# Substitutions in a minibinder against a BadM/Rrf2 family regulator

An arginine projecting from a helix was the landmark of this site, with aromatic, aliphatic and acidic binder side chains gathered around it. It belonged to a BadM/Rrf2 family transcriptional regulator from Spirochaetales, the target of a 64-residue minibinder. All structures and binding outcomes described here came from a structure prediction model, and none was measured.

Target sequence: MRISVRFTAAVHTILCIQYFEKNNRVTSDFIAASTGVNAVIIRKILLQLQKAGIVETMAGVGGSHLAKKAEEITLLSIYNAINEGEDERDVFNFHPNPNEKCPVGRNIHRTLDPALERAQKALEAELSKTTIADLLAEIPE

Starting binder sequence: SRLRKLFSQEMLDDMKEFVDEYINAGEEIEQSEYELFANEYAPSKQERENIIQVLIEFHNERMQ

The predicted pose of the binder on its target:
Amino acid sequence: MRISVRFTAAVHTILCIQYFEKNNRVTSDFIAASTGVNAVIIRKILLQLQKAGIVETMAGVGGSHLAKKAEEITLLSIYNAINEGEDERDVFNFHPNPNEKCPVGRNIHRTLDPALERAQKALEAELSKTTIADLLAEIPE
Amino acid sequence: SRLRKLFSQEMLDDMKEFVDEYINAGEEIEQSEYELFANEYAPSKQERENIIQVLIEFHNERMQ
């Protein structure tokens, strides 16, 4: 759930910034036009990316710019930026209040959590392998 | 306020559209969102402050 449309919109946002910044003022409205995502959502994404140190606005220049080199921005860092500070950061969220008076209920975390942790780590390891620079290299000029 | 006279009609229309986007989405406009919009368009600190003040005025008018 956490890596759905918001994650891909965030990746698309960063690609727009890097691809267009030299010849264009890349605003939230510019990005909204490219992504097909409304500008309110794009601004919320931009603010999350700014808080993570991935993008910035620059006084006197205008528009959004990358705050890191494209080869330093992994998909994992973007994933972390859009999920910052939320209990629902992981792909699988646990149902609340398993019944402790039931042998299954009192043991579900102990027995299931290791598998969910391994799955989450495998996802994160995969996202760390791809950078914004890798994606840009596949976009024609 | 009289700050609106500092801006072209095109810019004033963009500011109104910004406010309308949040209202139509049912979203509150946080200070950081005002600042993001202003930083995208204005080179000087004074111009950014003027934009933010006009945006607040438009938002207040729409909420009346």

Target residues are always labelled as such, and all others are the binder's. At the start, F18, E21 and Y22 on helix 2 and L36 on helix 3 surrounded that arginine, target R43. Further along helix 3, E40 reached target T27, S28 and G63. Each mutant was made from, and compared with, the best design so far, called the working design.

1. L36F was predicted to be very harmful. The leucine on helix 3 had nestled against target R43, L46 and L47, and with phenylalanine the binder could not be placed reliably. The rigid ring was probably too large for that space.

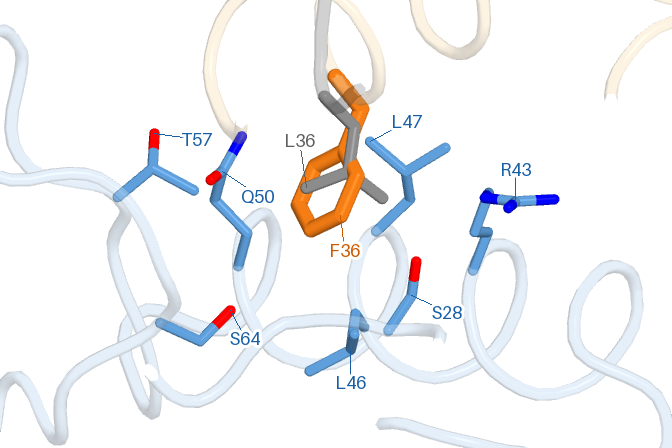
L36F beside target R43, L46 and L47, with the old side chain gray, the new one orange and target residues blue. Each close-up shows one of several predicted models, with close polar atoms joined by dashes; a bond that most other predictions lack is treated as absent in the text.

2. E40S+P43H was computed to be strongly unfavorable. E40 had hydrogen bonded to the side chain and backbone of target S28, while P43, in the loop after helix 3, had lain against target G60 and shared a backbone hydrogen bond with it. No dependable complex emerged. Serine may have been too short to replace glutamate, though either substitution could have been responsible.

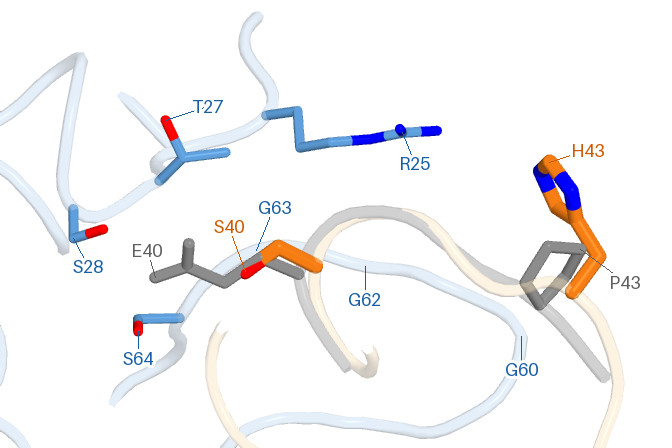
E40S+P43H laid onto the earlier pose, near target T27, S28, G60 and G63.

3. For E40Q+R48L, the prediction was also very unfavorable, and the binding mode became uncertain. Glutamine kept the length of E40 but removed a charge that plausibly strengthened its hydrogen bonds to target S28. R48, on helix 4, had only grazed target A59 and G60, although an effect of the leucine could not be excluded.

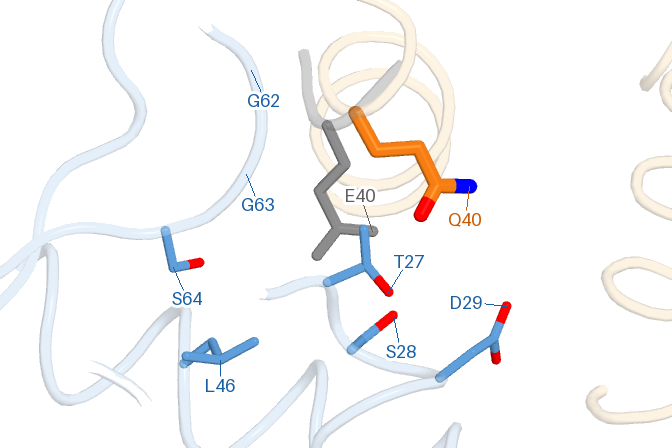
E40Q with target T27, S28, D29 and G63.

4. Y22Q was predicted to do substantial harm. The tyrosine on helix 2 had rested on target V40 and R43, and without it no convincing arrangement was found. A flexible amide presumably could not cover the valine and the arginine's stem as a broad ring did.

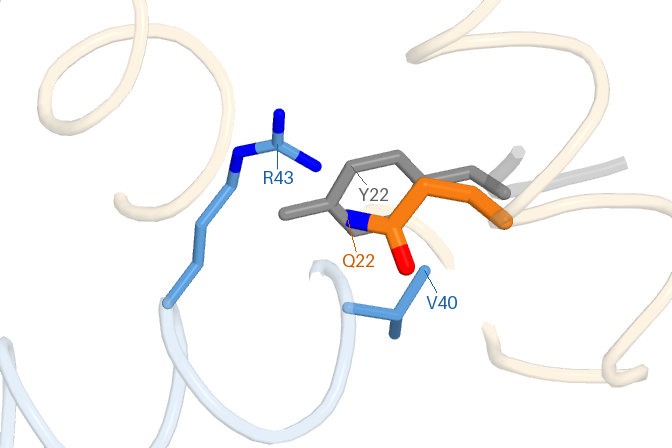
Y22Q with target V40 and R43.

5. A25K+E33V was computed to be unfavorable. On helix 2, K25 lay against target N38 and V40, where alanine had hardly reached the valine. On helix 3, V33 still touched target L47 but gave up the glutamate's salt bridge to target K44. E27 also lost its bridge to that lysine, N39 its packing on target T57, and E40 its backbone bond to target G63. The lost charge pairing may have outweighed the added packing.

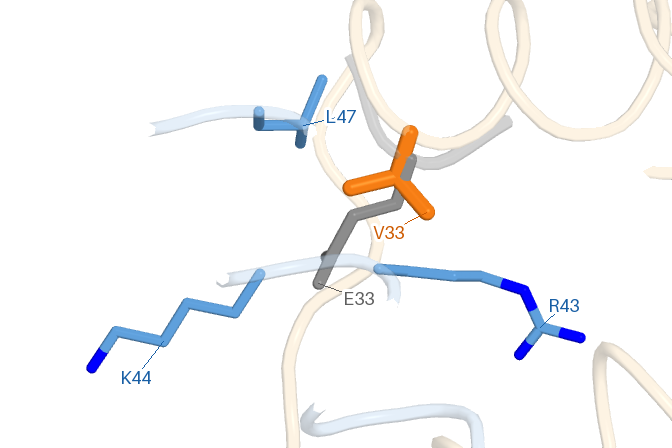
E33V with target R43, K44 and L47.

6. E21Q+P43D was computed to be strongly favorable. E21 had formed a salt bridge with target R43 but sat close to the like charge of target D29. Q21 hydrogen bonded to both, suggesting that a neutral amide relieved repulsion while still engaging the arginine. D43 gave up the proline's hold on target G60 and only brushed target R25 and G60. Elsewhere, L36 gained packing on target T57, N39 reached target M58, and the E40 backbone bonded to target R25, while E33 left target L47. Neither substitution was tested alone, and both entered the working design.

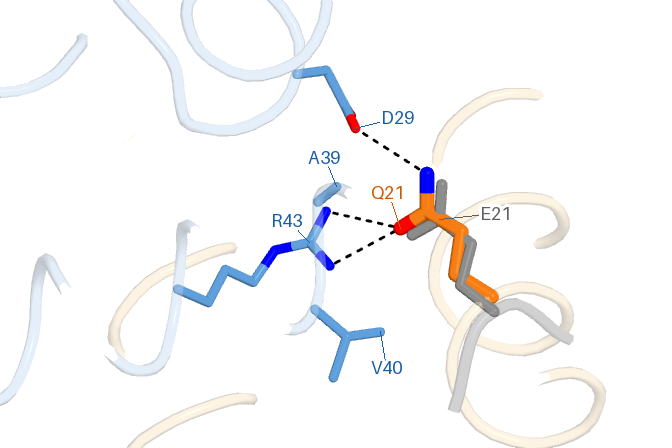
E21Q with target D29, A39, V40 and R43.

7. V19I+Y22L was predicted to be very harmful, leaving the binder without a well-defined position. V19, on helix 2, had made no lasting contact with the target. Leucine may have been a poor replacement for the flat ring on target V40 and R43, but isoleucine could also have disturbed the binder's own packing.

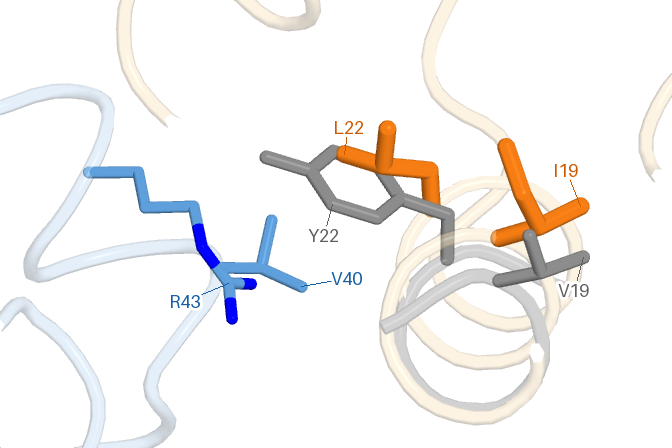
V19I+Y22L with target V40 and R43.

8. The computed effect of N39H was unfavorable. Asparagine on helix 3 had touched target T57 and M58, whereas histidine kept only the threonine. D43 settled against target G60, but packing was lost between L36 and target T57, E40 and target G63, and Y41 and target T27. The bulkier ring seemed to unsettle the fit along helix 3.

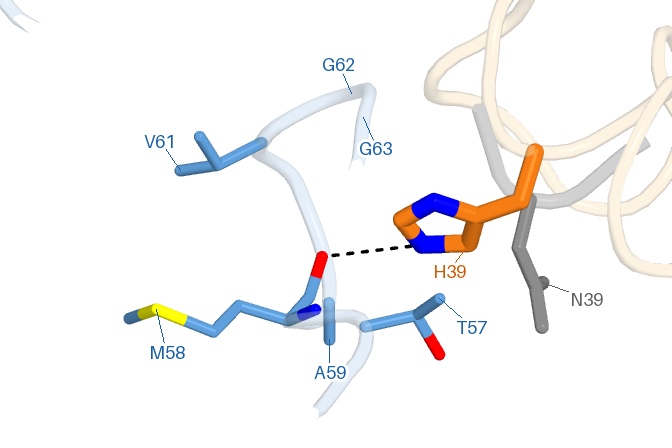
N39H with target T57, M58 and G63.

9. E17K was predicted to be helpful and was carried forward. The glutamate on helix 2 had no persistent target partner, and the lysine came just within reach of target D29. No salt bridge appeared, so the benefit may have come from a more suitable charge near that aspartate.

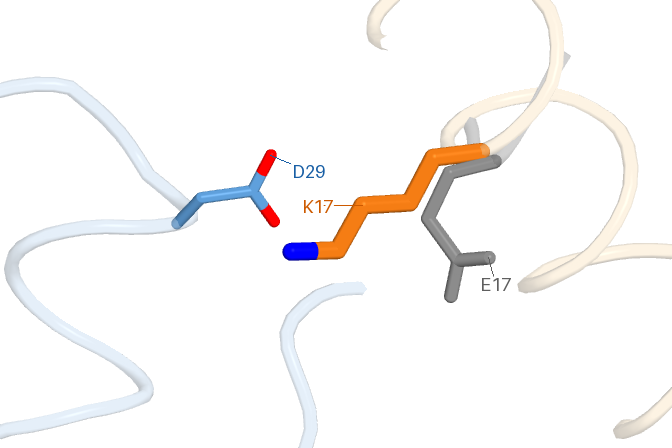
E17K with target D29.

10. Y22F+K45L was computed to be highly unfavorable, and no trustworthy placement remained. The ring that had covered target V40 and R43 lost its hydroxyl, and helix 4 lost a lysine that had skimmed target A59. This mutant alone could not separate the two effects.

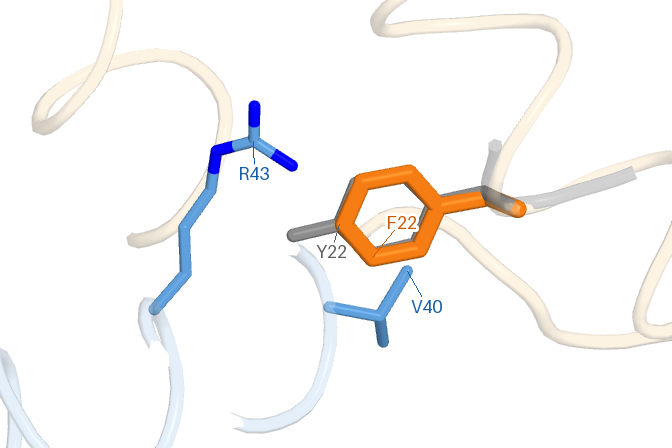
Y22F laid onto the earlier pose, with target V40 and R43.

11. A large harmful effect was predicted for K17N+K45W. The lysines had made glancing contacts, K17 with target D29 and K45 with target A59, and neither replacement touched the target consistently. Removing positive charge may have mattered, but such marginal contacts did not explain the size of the effect.

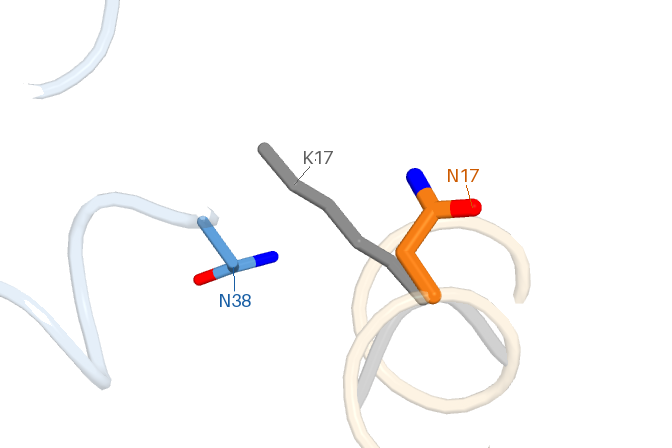
K17N with target N38, the old binder laid onto the new pose.

12. Y22F alone was predicted to be very harmful. Phenylalanine retained the ring that had lain on target V40 and R43, yet the complex could no longer be modelled with confidence. Losing the hydroxyl was therefore enough without K45L. Y22 had shown no hydrogen bond to the target, so the contacts left the reason open.

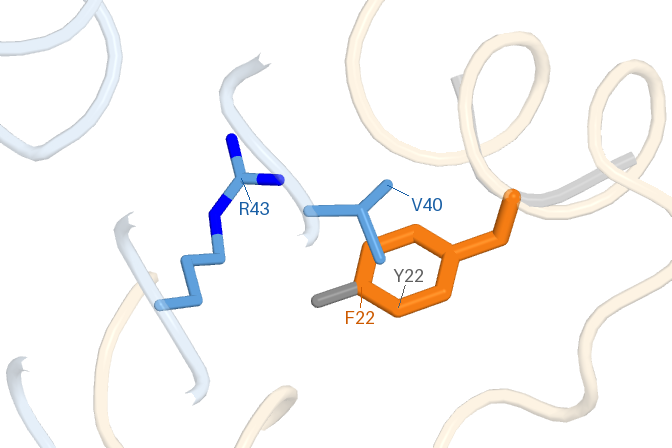
Y22F as a single substitution, laid onto the earlier pose beside target V40 and R43.

13. E40D was computed to be strongly unfavorable. Aspartate kept the hydrogen bonds to target R25 and S28, but lost packing on target S28 and G63 and the backbone bond to that glycine. L36, N39 and Y41 also lost packing on target T57, M58 and R25, respectively. Salt bridges gained from E27 to target K44 and from D43 to target R25 did not compensate. With the charge unchanged, the shorter reach was the likely cause.

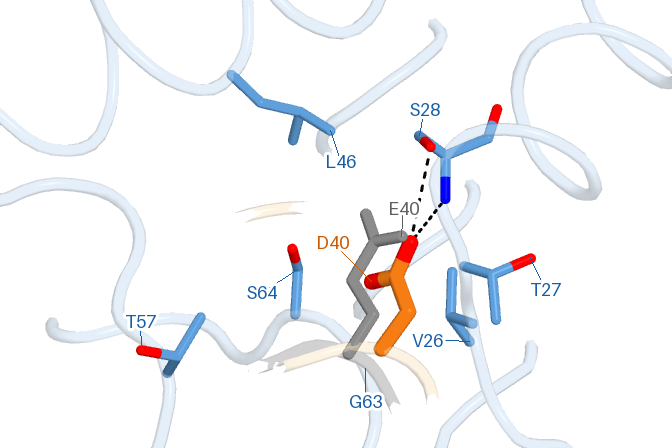
E40D with target T27, S28, T57 and G63.

14. Y22E+L36D was predicted to be severely harmful and yielded no credible complex. Y22 had covered target V40 and R43, and L36 had packed against target R43, L46, L47 and T57. Even beside an arginine, carboxylates were probably costly to bury on this largely nonpolar surface.

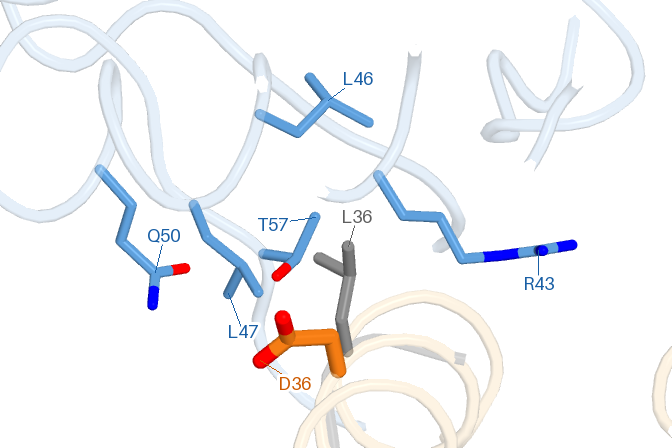
L36D laid onto the earlier pose, with target R43, L46, L47 and T57.

15. R48A was computed to be favorable and joined the working design. The arginine on helix 4 had leaned on target A59, which alanine scarcely touched, and E27 regained its salt bridge to target K44. A small side chain may have let the binder settle more comfortably, although the local contacts offered no clear explanation.

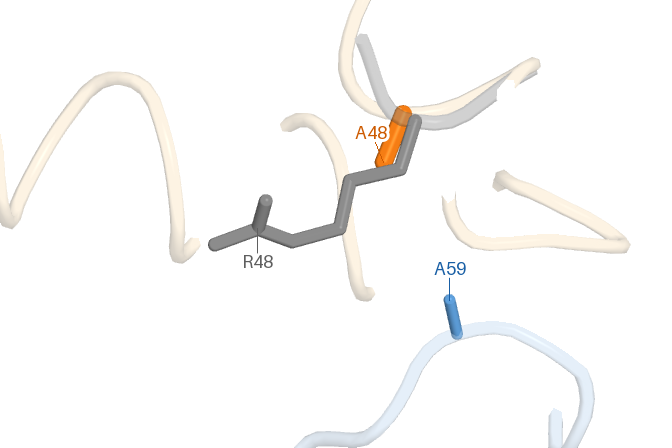
R48A with target A59.

16. E40S+A48W was predicted to be very harmful. S40 kept only the bond from its backbone to target R25, losing the hydrogen bonds to target S28 and G63 and all of the glutamate's packing. Tryptophan made as little contact with target A59 as alanine had, and E33 returned to target L47. The losses at position 40 were the likelier cause, though the substitutions were not separated.

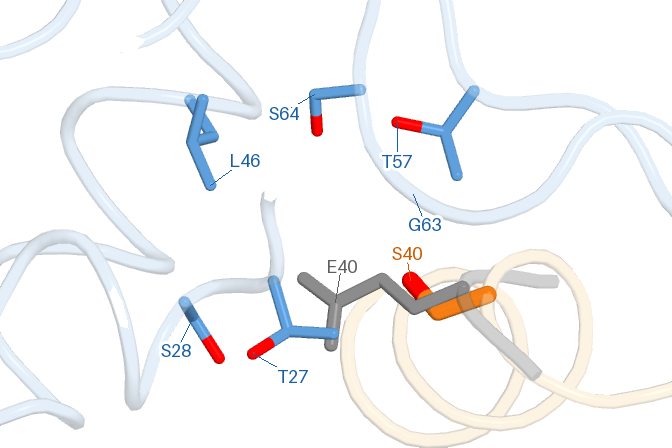
E40S with target T27, S28, T57 and G63.

The best design overall was mutant 15, which carried E17K+E21Q+P43D+R48A. Together these substitutions were computed to be strongly favorable relative to the start, and the interface was predicted with confidence.

Final binder sequence: SRLRKLFSQEMLDDMKKFVDQYINAGEEIEQSEYELFANEYADSKQEAENIIQVLIEFHNERMQ

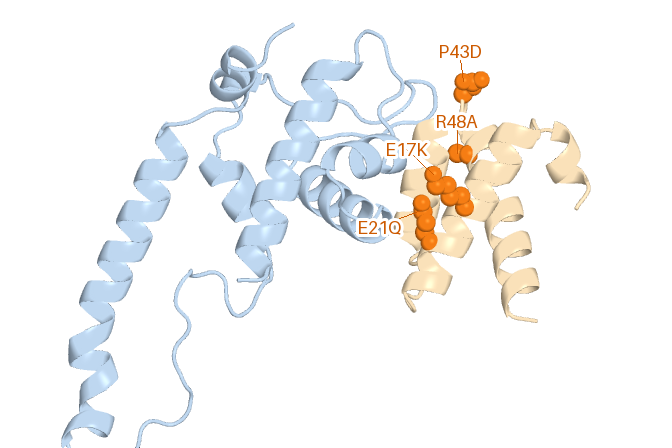
The final complex, with the target pale blue, the binder pale orange and side chains that differ from the start as orange spheres.

The predictions favored a binder that surrounded target R43 with F18, Y22 and L36 and anchored E40 against target T27, S28 and G63. Single substitutions supported tyrosine over phenylalanine or glutamine at 22, leucine over phenylalanine at 36, asparagine over histidine at 39, and glutamate over aspartate at 40. F18 was never varied.

Near target D29, the predictions preferred lysine to glutamate at 17, and a neutral glutamine at 21, although that was tested only together with P43D. The best design also kept acidic E27 and E33 facing target K44 and had a small alanine at 48. The modelled results argued against acids close to target D29, added bulk at 36 or 39, and even conservative replacements of Y22 or E40.